Interviewer: What is the target?

Designer: Signal peptidase II from Cyanophyceae, possibly just one domain of it.

Interviewer: The target sequence is MSFFSSEKLDKIISDRRLKLEKERQLILKKTQKWLDKYASDYGIKKAYIFGSVTYPNKFHQDSDVDLAVEEINPEKHFLAISLLSTYLEREVDIIKLNQCHFANRICEKGILWMKTP

The starting minibinder is MFLVEFAAKYGYTLYRELKGGKPPREVRAEFEEFKDIIYEVMENSDDIDDEEKRALRRLLRAIDRRFNRYLRRQ

Where do they meet?

Designer: Binder helices 1 and 3 lie against a target helix bearing F78, L79, I81 and S82, and reach the adjoining loop and strand around E91 and D93. All structures and outcomes here come from computation, with no experiment behind them. Mutations always refer to the binder.

Interviewer: What does L59A do?

Designer: It makes binding far less likely, by the model. L59 in helix 3 rests against the target's F78 and S82, and the variant has no reliable placement. Alanine presumably leaves a gap that the surrounding side chains cannot fill. The starting design remains the incumbent, our best so far.

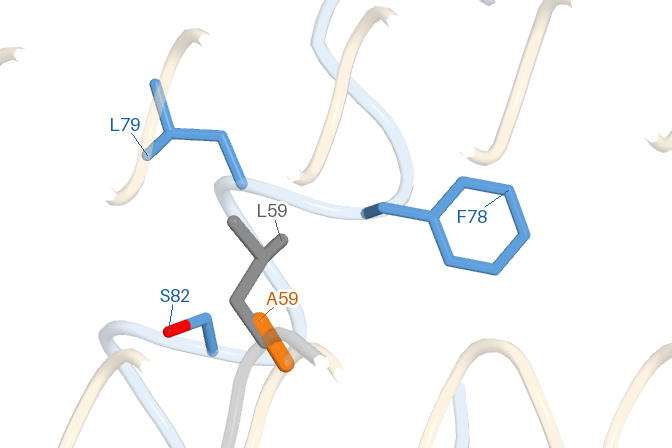
L59A beside the target's F78, L79 and S82, with the old side chain gray, the new one orange and target residues blue. Here and below, any dashes link polar atoms that lie close in one sampled model; the discussion ignores those that don't recur across predictions.

Interviewer: And A8F+A62E+I63L?

Designer: Predicted binding is much less likely, with no dependable pose. The original residues meet the target's L79, I81 and F78, respectively. Phenylalanine may crowd that surface and glutamate may bury a charge, but their effects cannot be separated.

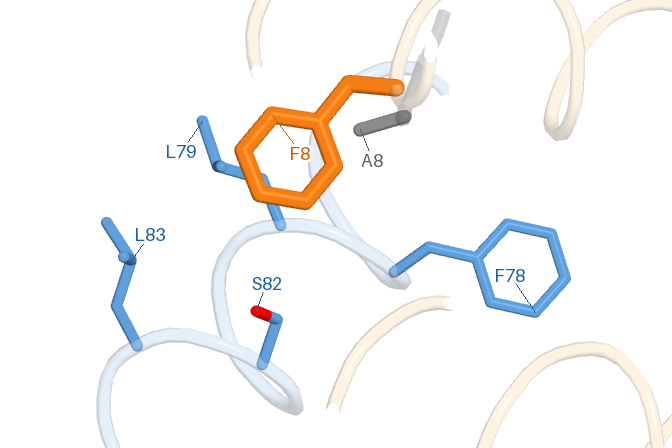
A8F, overlaid on the earlier pose, near the target's F78, L79, S82 and L83.

Interviewer: What about E5D+Y12K+R58Q+R66N?

Designer: The model finds this far less likely to bind and cannot position it. Binder R58 hydrogen-bonds to the target's S85 and pairs with E91, while binder R66 bonds to H77 and the I94 backbone. Shorter, neutral replacements probably cannot keep that network. Helix 1 also changes where it meets the target's L79, P74 and E75.

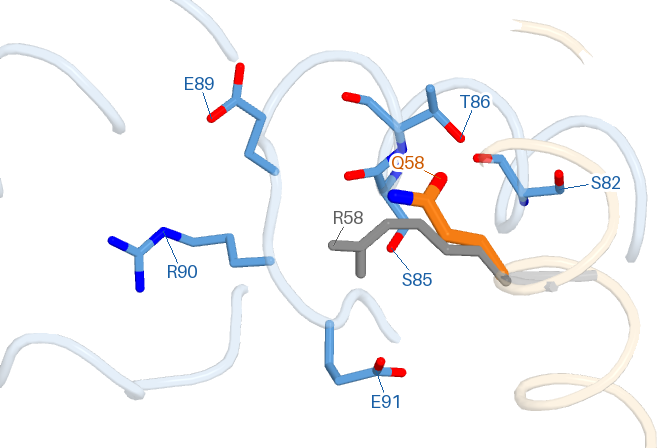
R58Q, overlaid on the earlier pose, near the target's S85, R90 and E91.

Interviewer: How does V4L+Y15R+E51D+R54L fare?

Designer: It is much less likely to bind, by the model, and its placement is uncertain. V4 and Y15 cover the target's L79 and F78, while E51 and R54 only graze T86. Trading a ring for a charge beside F78 could be costly, though no single mutation is isolated.

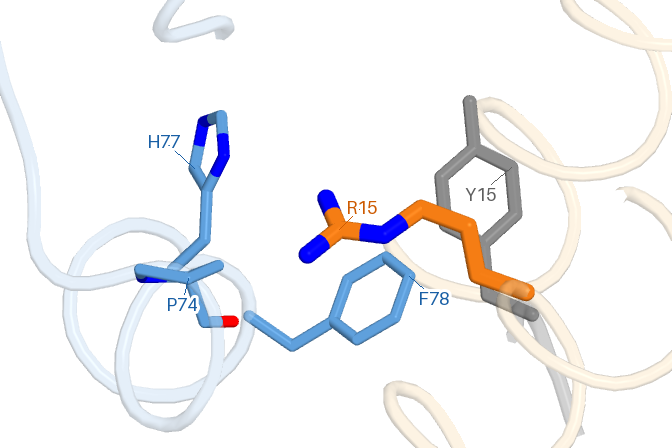
Y15R, overlaid on the earlier pose, near the target's P74, H77 and F78.

Interviewer: What happens with A55P+R58L+R66I?

Designer: The predicted chance of binding falls steeply, and no clear pose emerges. Binder A55 hydrogen-bonds through its backbone to the target's S82, and proline may distort helix 3 there. Leucine and isoleucine also lack the polar tips that the arginines offer the target.

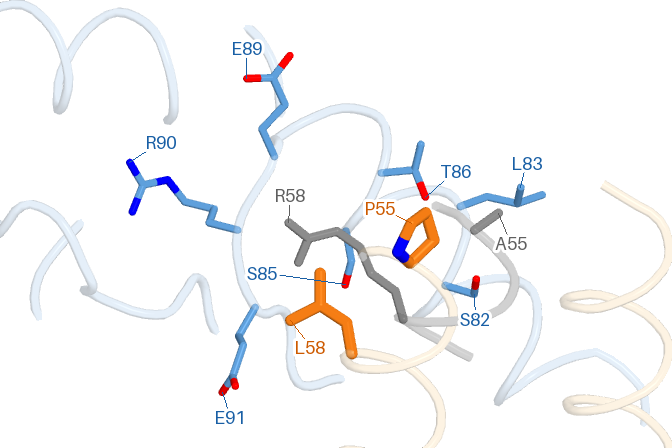
R58L and A55P near the target's S82, S85, T86 and E91.

Interviewer: And G11A+L59M+A62I?

Designer: Binding becomes far less likely in the model, with no trustworthy arrangement. G11 skims the target's F78, L59 leans on it, and A62 meets I81. The replacements are all nonpolar, so the trouble may be shape and room.

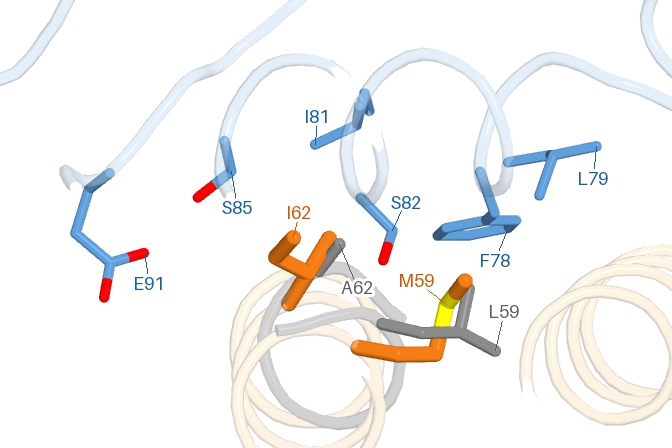
L59M and A62I near the target's F78, I81 and S82.

Interviewer: What does K9L do?

Designer: The binder is more likely to bind, by the model, and this becomes the incumbent. K9 in helix 1 has no consistent target contact, whereas leucine settles against the target's E75. Lysine might seem the natural partner for glutamate, but leucine can cover the side chain's nonpolar stem, which plausibly explains the gain.

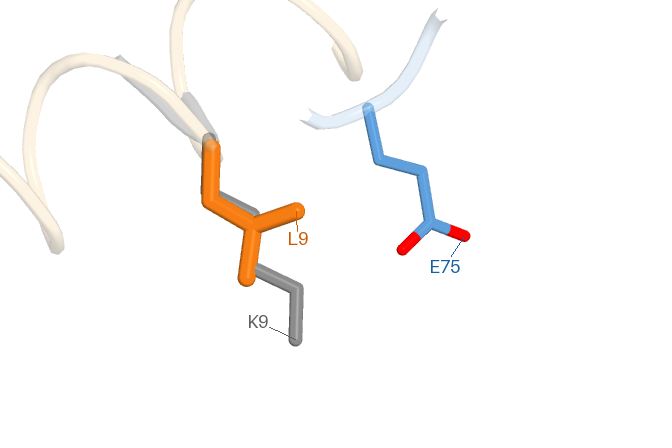
K9L beside the target's E75.

Interviewer: And E5R?

Designer: The predicted likelihood of binding is essentially unchanged, so the incumbent stays. Both residues lie against the target's L79, suggesting that this contact uses their carbon chains and tolerates either charge.

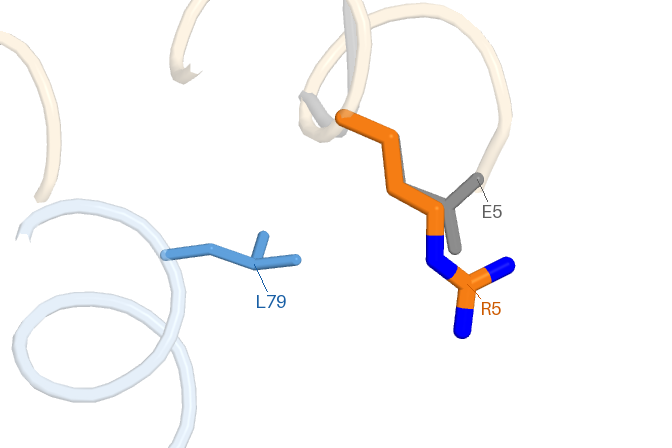
E5R beside the target's L79.

Interviewer: What about A8S+Y12A+R58Y+L59A?

Designer: By the model, this is more likely to bind, and it takes over as incumbent. Binder S8 keeps its contact with the target's L79, hydrogen-bonds to that residue's backbone and reaches F78. A12 meets E75 and F78, where tyrosine met P74 and E75. Y58 gives up the salt bridge to E91 and the hydrogen bond to S85, but spreads across S82, S85, T86, R90 and E91 and bonds to the R90 backbone.

A59 only brushes the target's S82. Since L59A alone was so damaging, the other mutations seem to compensate, though none can be singled out.

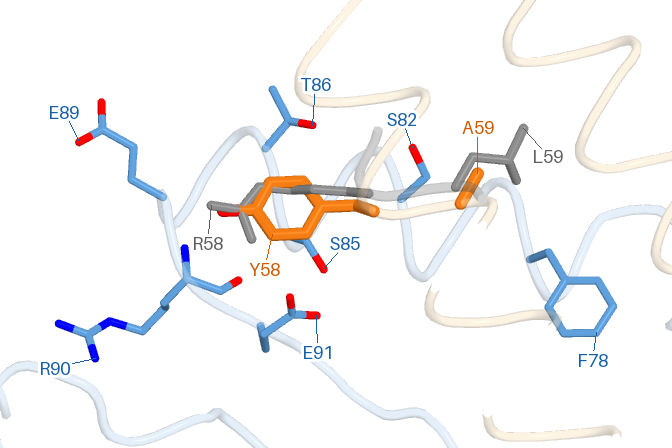
R58Y and L59A near the target's F78, S82, S85, T86, R90 and E91.

Interviewer: How does Y58P+A59L+A62W+R65D do?

Designer: It is far less likely to bind, by the model, which finds no convincing pose. Proline removes the broad contact of Y58, tryptophan may not fit against the target's I81, and aspartate replaces a salt bridge to the target's E91 with a like charge. Restoring L59 does not rescue the combination.

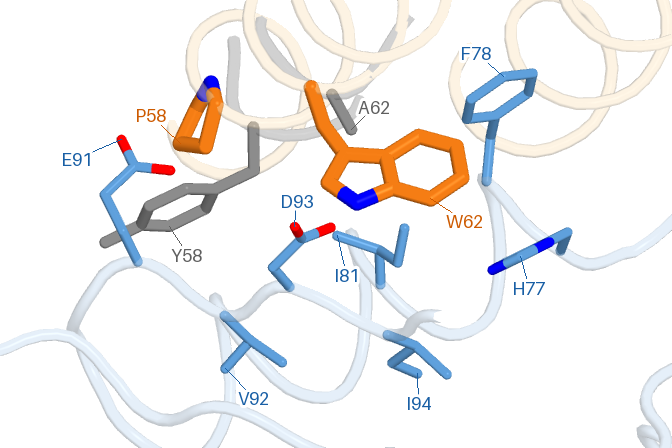
Y58P and A62W, overlaid on the earlier pose, near the target's F78, I81 and E91.

Interviewer: And E5D+R16Q+R65K?

Designer: That step leaves the design less likely to bind, by the model. D5 still meets the target's L79, and position 16 remains marginal. K65 keeps the salt bridge to E91 but loses arginine's hydrogen bond to the V92 backbone. Binder S8 also loses its bond to L79. Those losses may outweigh the closer contact of binder R61 with E91.

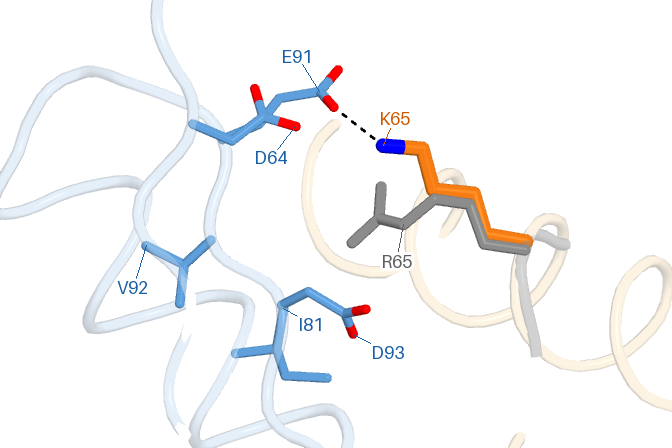
R65K near the target's E91, V92 and D93.

Interviewer: What comes of A12R+A59Y+R61E+R66S?

Designer: Binding is predicted to be much less likely, with the placement unresolved. Large residues replace alanines near the target's F78 and S82. R61E puts an acid opposite the target's E91, and serine is probably too short for the bonds R66 makes to H77 and I94.

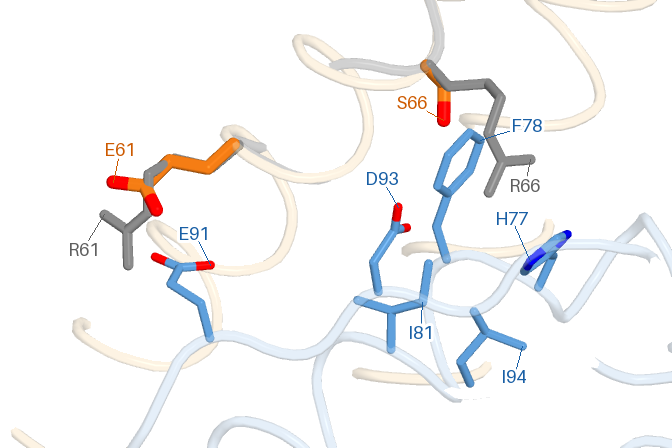
R66S and R61E, overlaid on the earlier pose, near the target's H77, E91 and I94.

Interviewer: And A55R+Y58V+R61D+A62S?

Designer: The model makes this far less likely to bind and offers no firm pose. Valine cannot cover as much as Y58, and aspartate would be expected to repel the target's E91. The alanines beside the target's S82 and I81 also change, so the cause is unresolved.

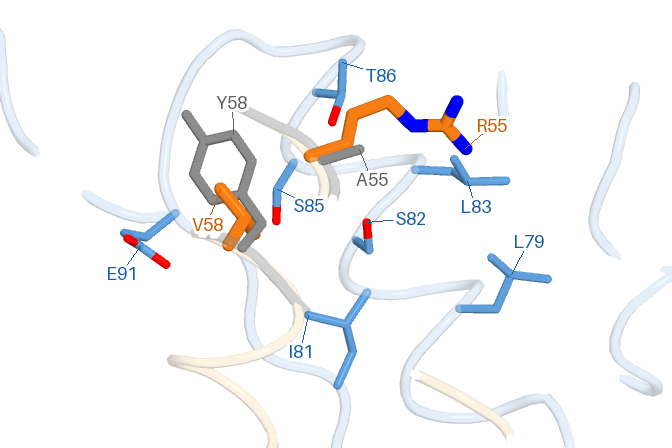
Y58V and A55R, overlaid on the earlier pose, near the target's S82, S85, T86 and E91.

Interviewer: What about L9K+A59S+A62Y+R69K?

Designer: Its modelled chance of binding is much lower, and it has no settled position. L9K undoes the helpful leucine at the target's E75, and tyrosine may be too bulky against I81. S59 adds polarity near S82, while K69 alters the salt bridge partner of the target's D93.

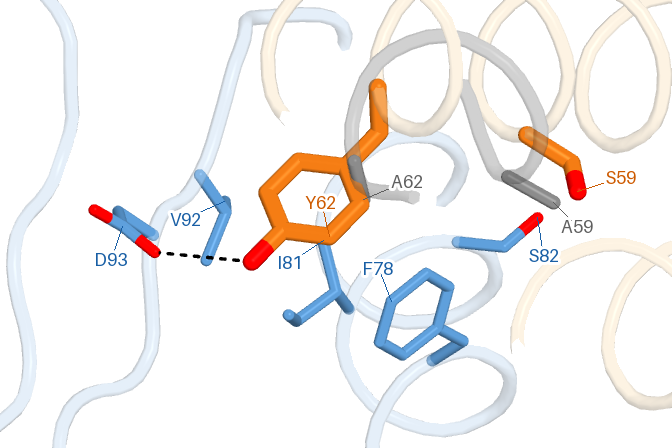
A62Y and A59S near the target's F78, I81 and S82.

Interviewer: How does Y15F+A55N+A59V+A62P turn out?

Designer: Far less likely to bind, by the model, even though it gains contacts. F15, V59 and P62 all lie against the target's F78, and N55 adds contact with L83 and a hydrogen bond to T86, while binder A12 loses F78. The contacts don't explain the drop, although proline could strain helix 3.

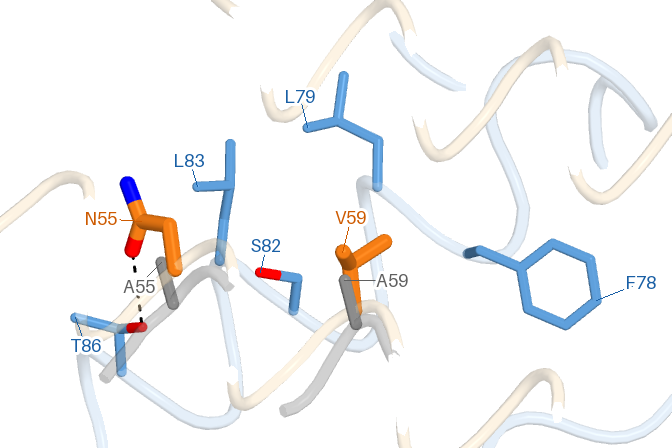
A55N and A59V near the target's F78, S82, L83 and T86.

Interviewer: And L9Y+R61N+R66W?

Designer: The prediction is that binding is much less likely. Y9 still meets the target's E75, and binder R16 gains a salt bridge there. But N61 reduces a salt bridge with E91 to a hydrogen bond, W66 keeps F78 while losing the bonds to H77 and I94, and binder A12 comes off F78. The lost polar links are a plausible cause.

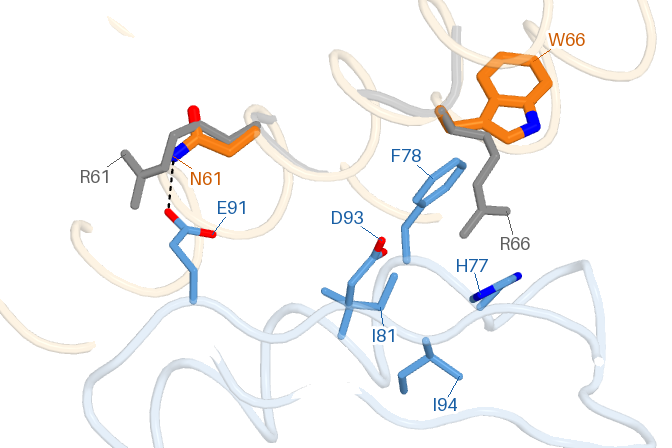
R66W and R61N near the target's H77, F78, E91 and I94.

Interviewer: What does E5R+I37Q+E51L do?

Designer: It is more likely to bind, by the model, and becomes the incumbent. L51 rests against the target's T86, which glutamate hardly reached. R5 stays on L79, although its charge sits near the target's like-charged K76. Position 37, in helix 2, has no lasting target contact either way. E5R made little difference earlier, so L51 is a reasonable but unproven explanation.

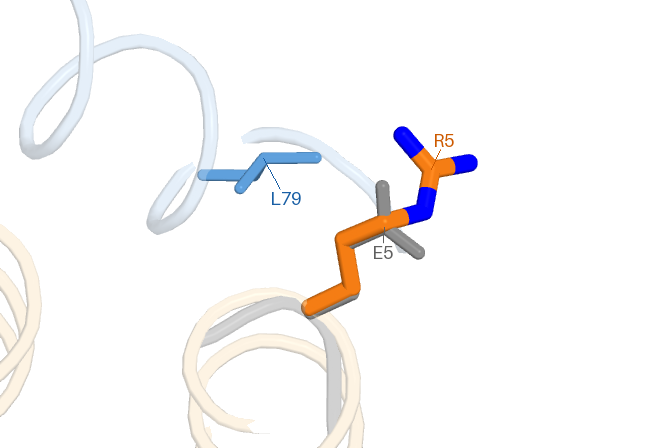
E5R beside the target's L79.

Interviewer: And L9Y+A12Y+Y15F+I63K?

Designer: Binding is far less likely, by the model, and no credible pose appears. The original residues line the target's E75 and F78. Added rings may crowd that patch, and lysine puts a charge where isoleucine met F78.

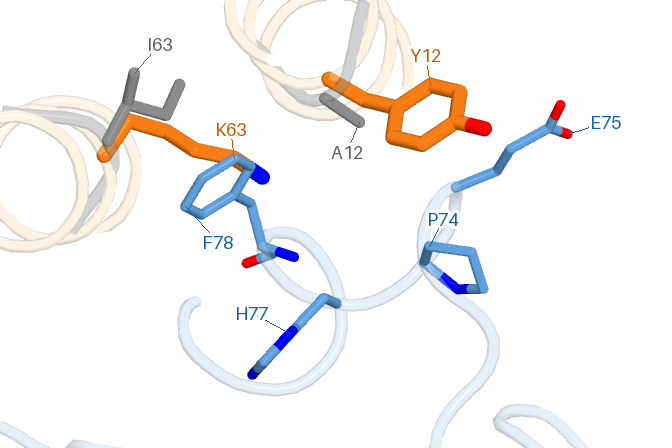
A12Y and I63K, overlaid on the earlier pose, near the target's E75, H77 and F78.

Interviewer: Which design is best overall?

Designer: The incumbent carrying E5R+A8S+K9L+Y12A+I37Q+E51L+R58Y+L59A. By the model, it is far more likely to bind than the start, and its interface is confidently predicted.

Its sequence is MFLVRFASLYGATLYRELKGGKPPREVRAEFEEFKDQIYEVMENSDDIDDLEKRALRYALRAIDRRFNRYLRRQ

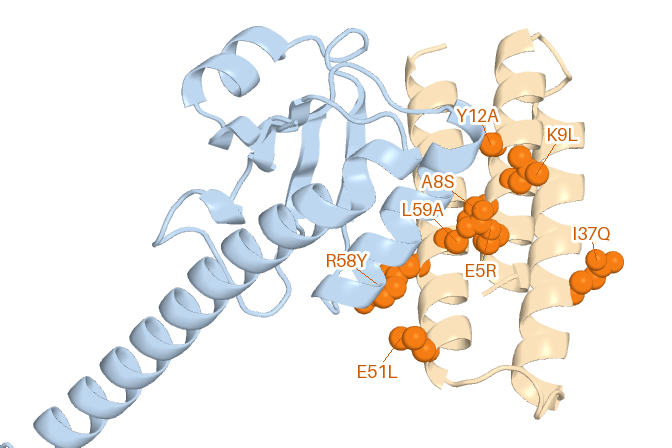
The final complex, with the target pale blue, the binder pale orange and side chains that differ from the start as orange spheres.

Interviewer: What does this target want from a binder?

Designer: The predictions favor close coverage of the target's E75, F78, L79 and I81. On the binder, that means leucine at 9, the only gain traced to one mutation, nonpolar V4 and I63, and small residues at 8, 12 and 62. Along the target's S82 to E91, they favor alanine at binder position 55, tyrosine at 58 and leucine at 51. Alanine at 59 is favored only together with its accompanying mutations.

They also favor arginines at binder positions 61, 65 and 69 facing the target's E91 and D93, and at 66 for bonding to H77 and the I94 backbone. The things to avoid are acids opposite E91, prolines in helix 3, bulk at 62 and charge against F78, though these cautions all rest on mutations made in combination.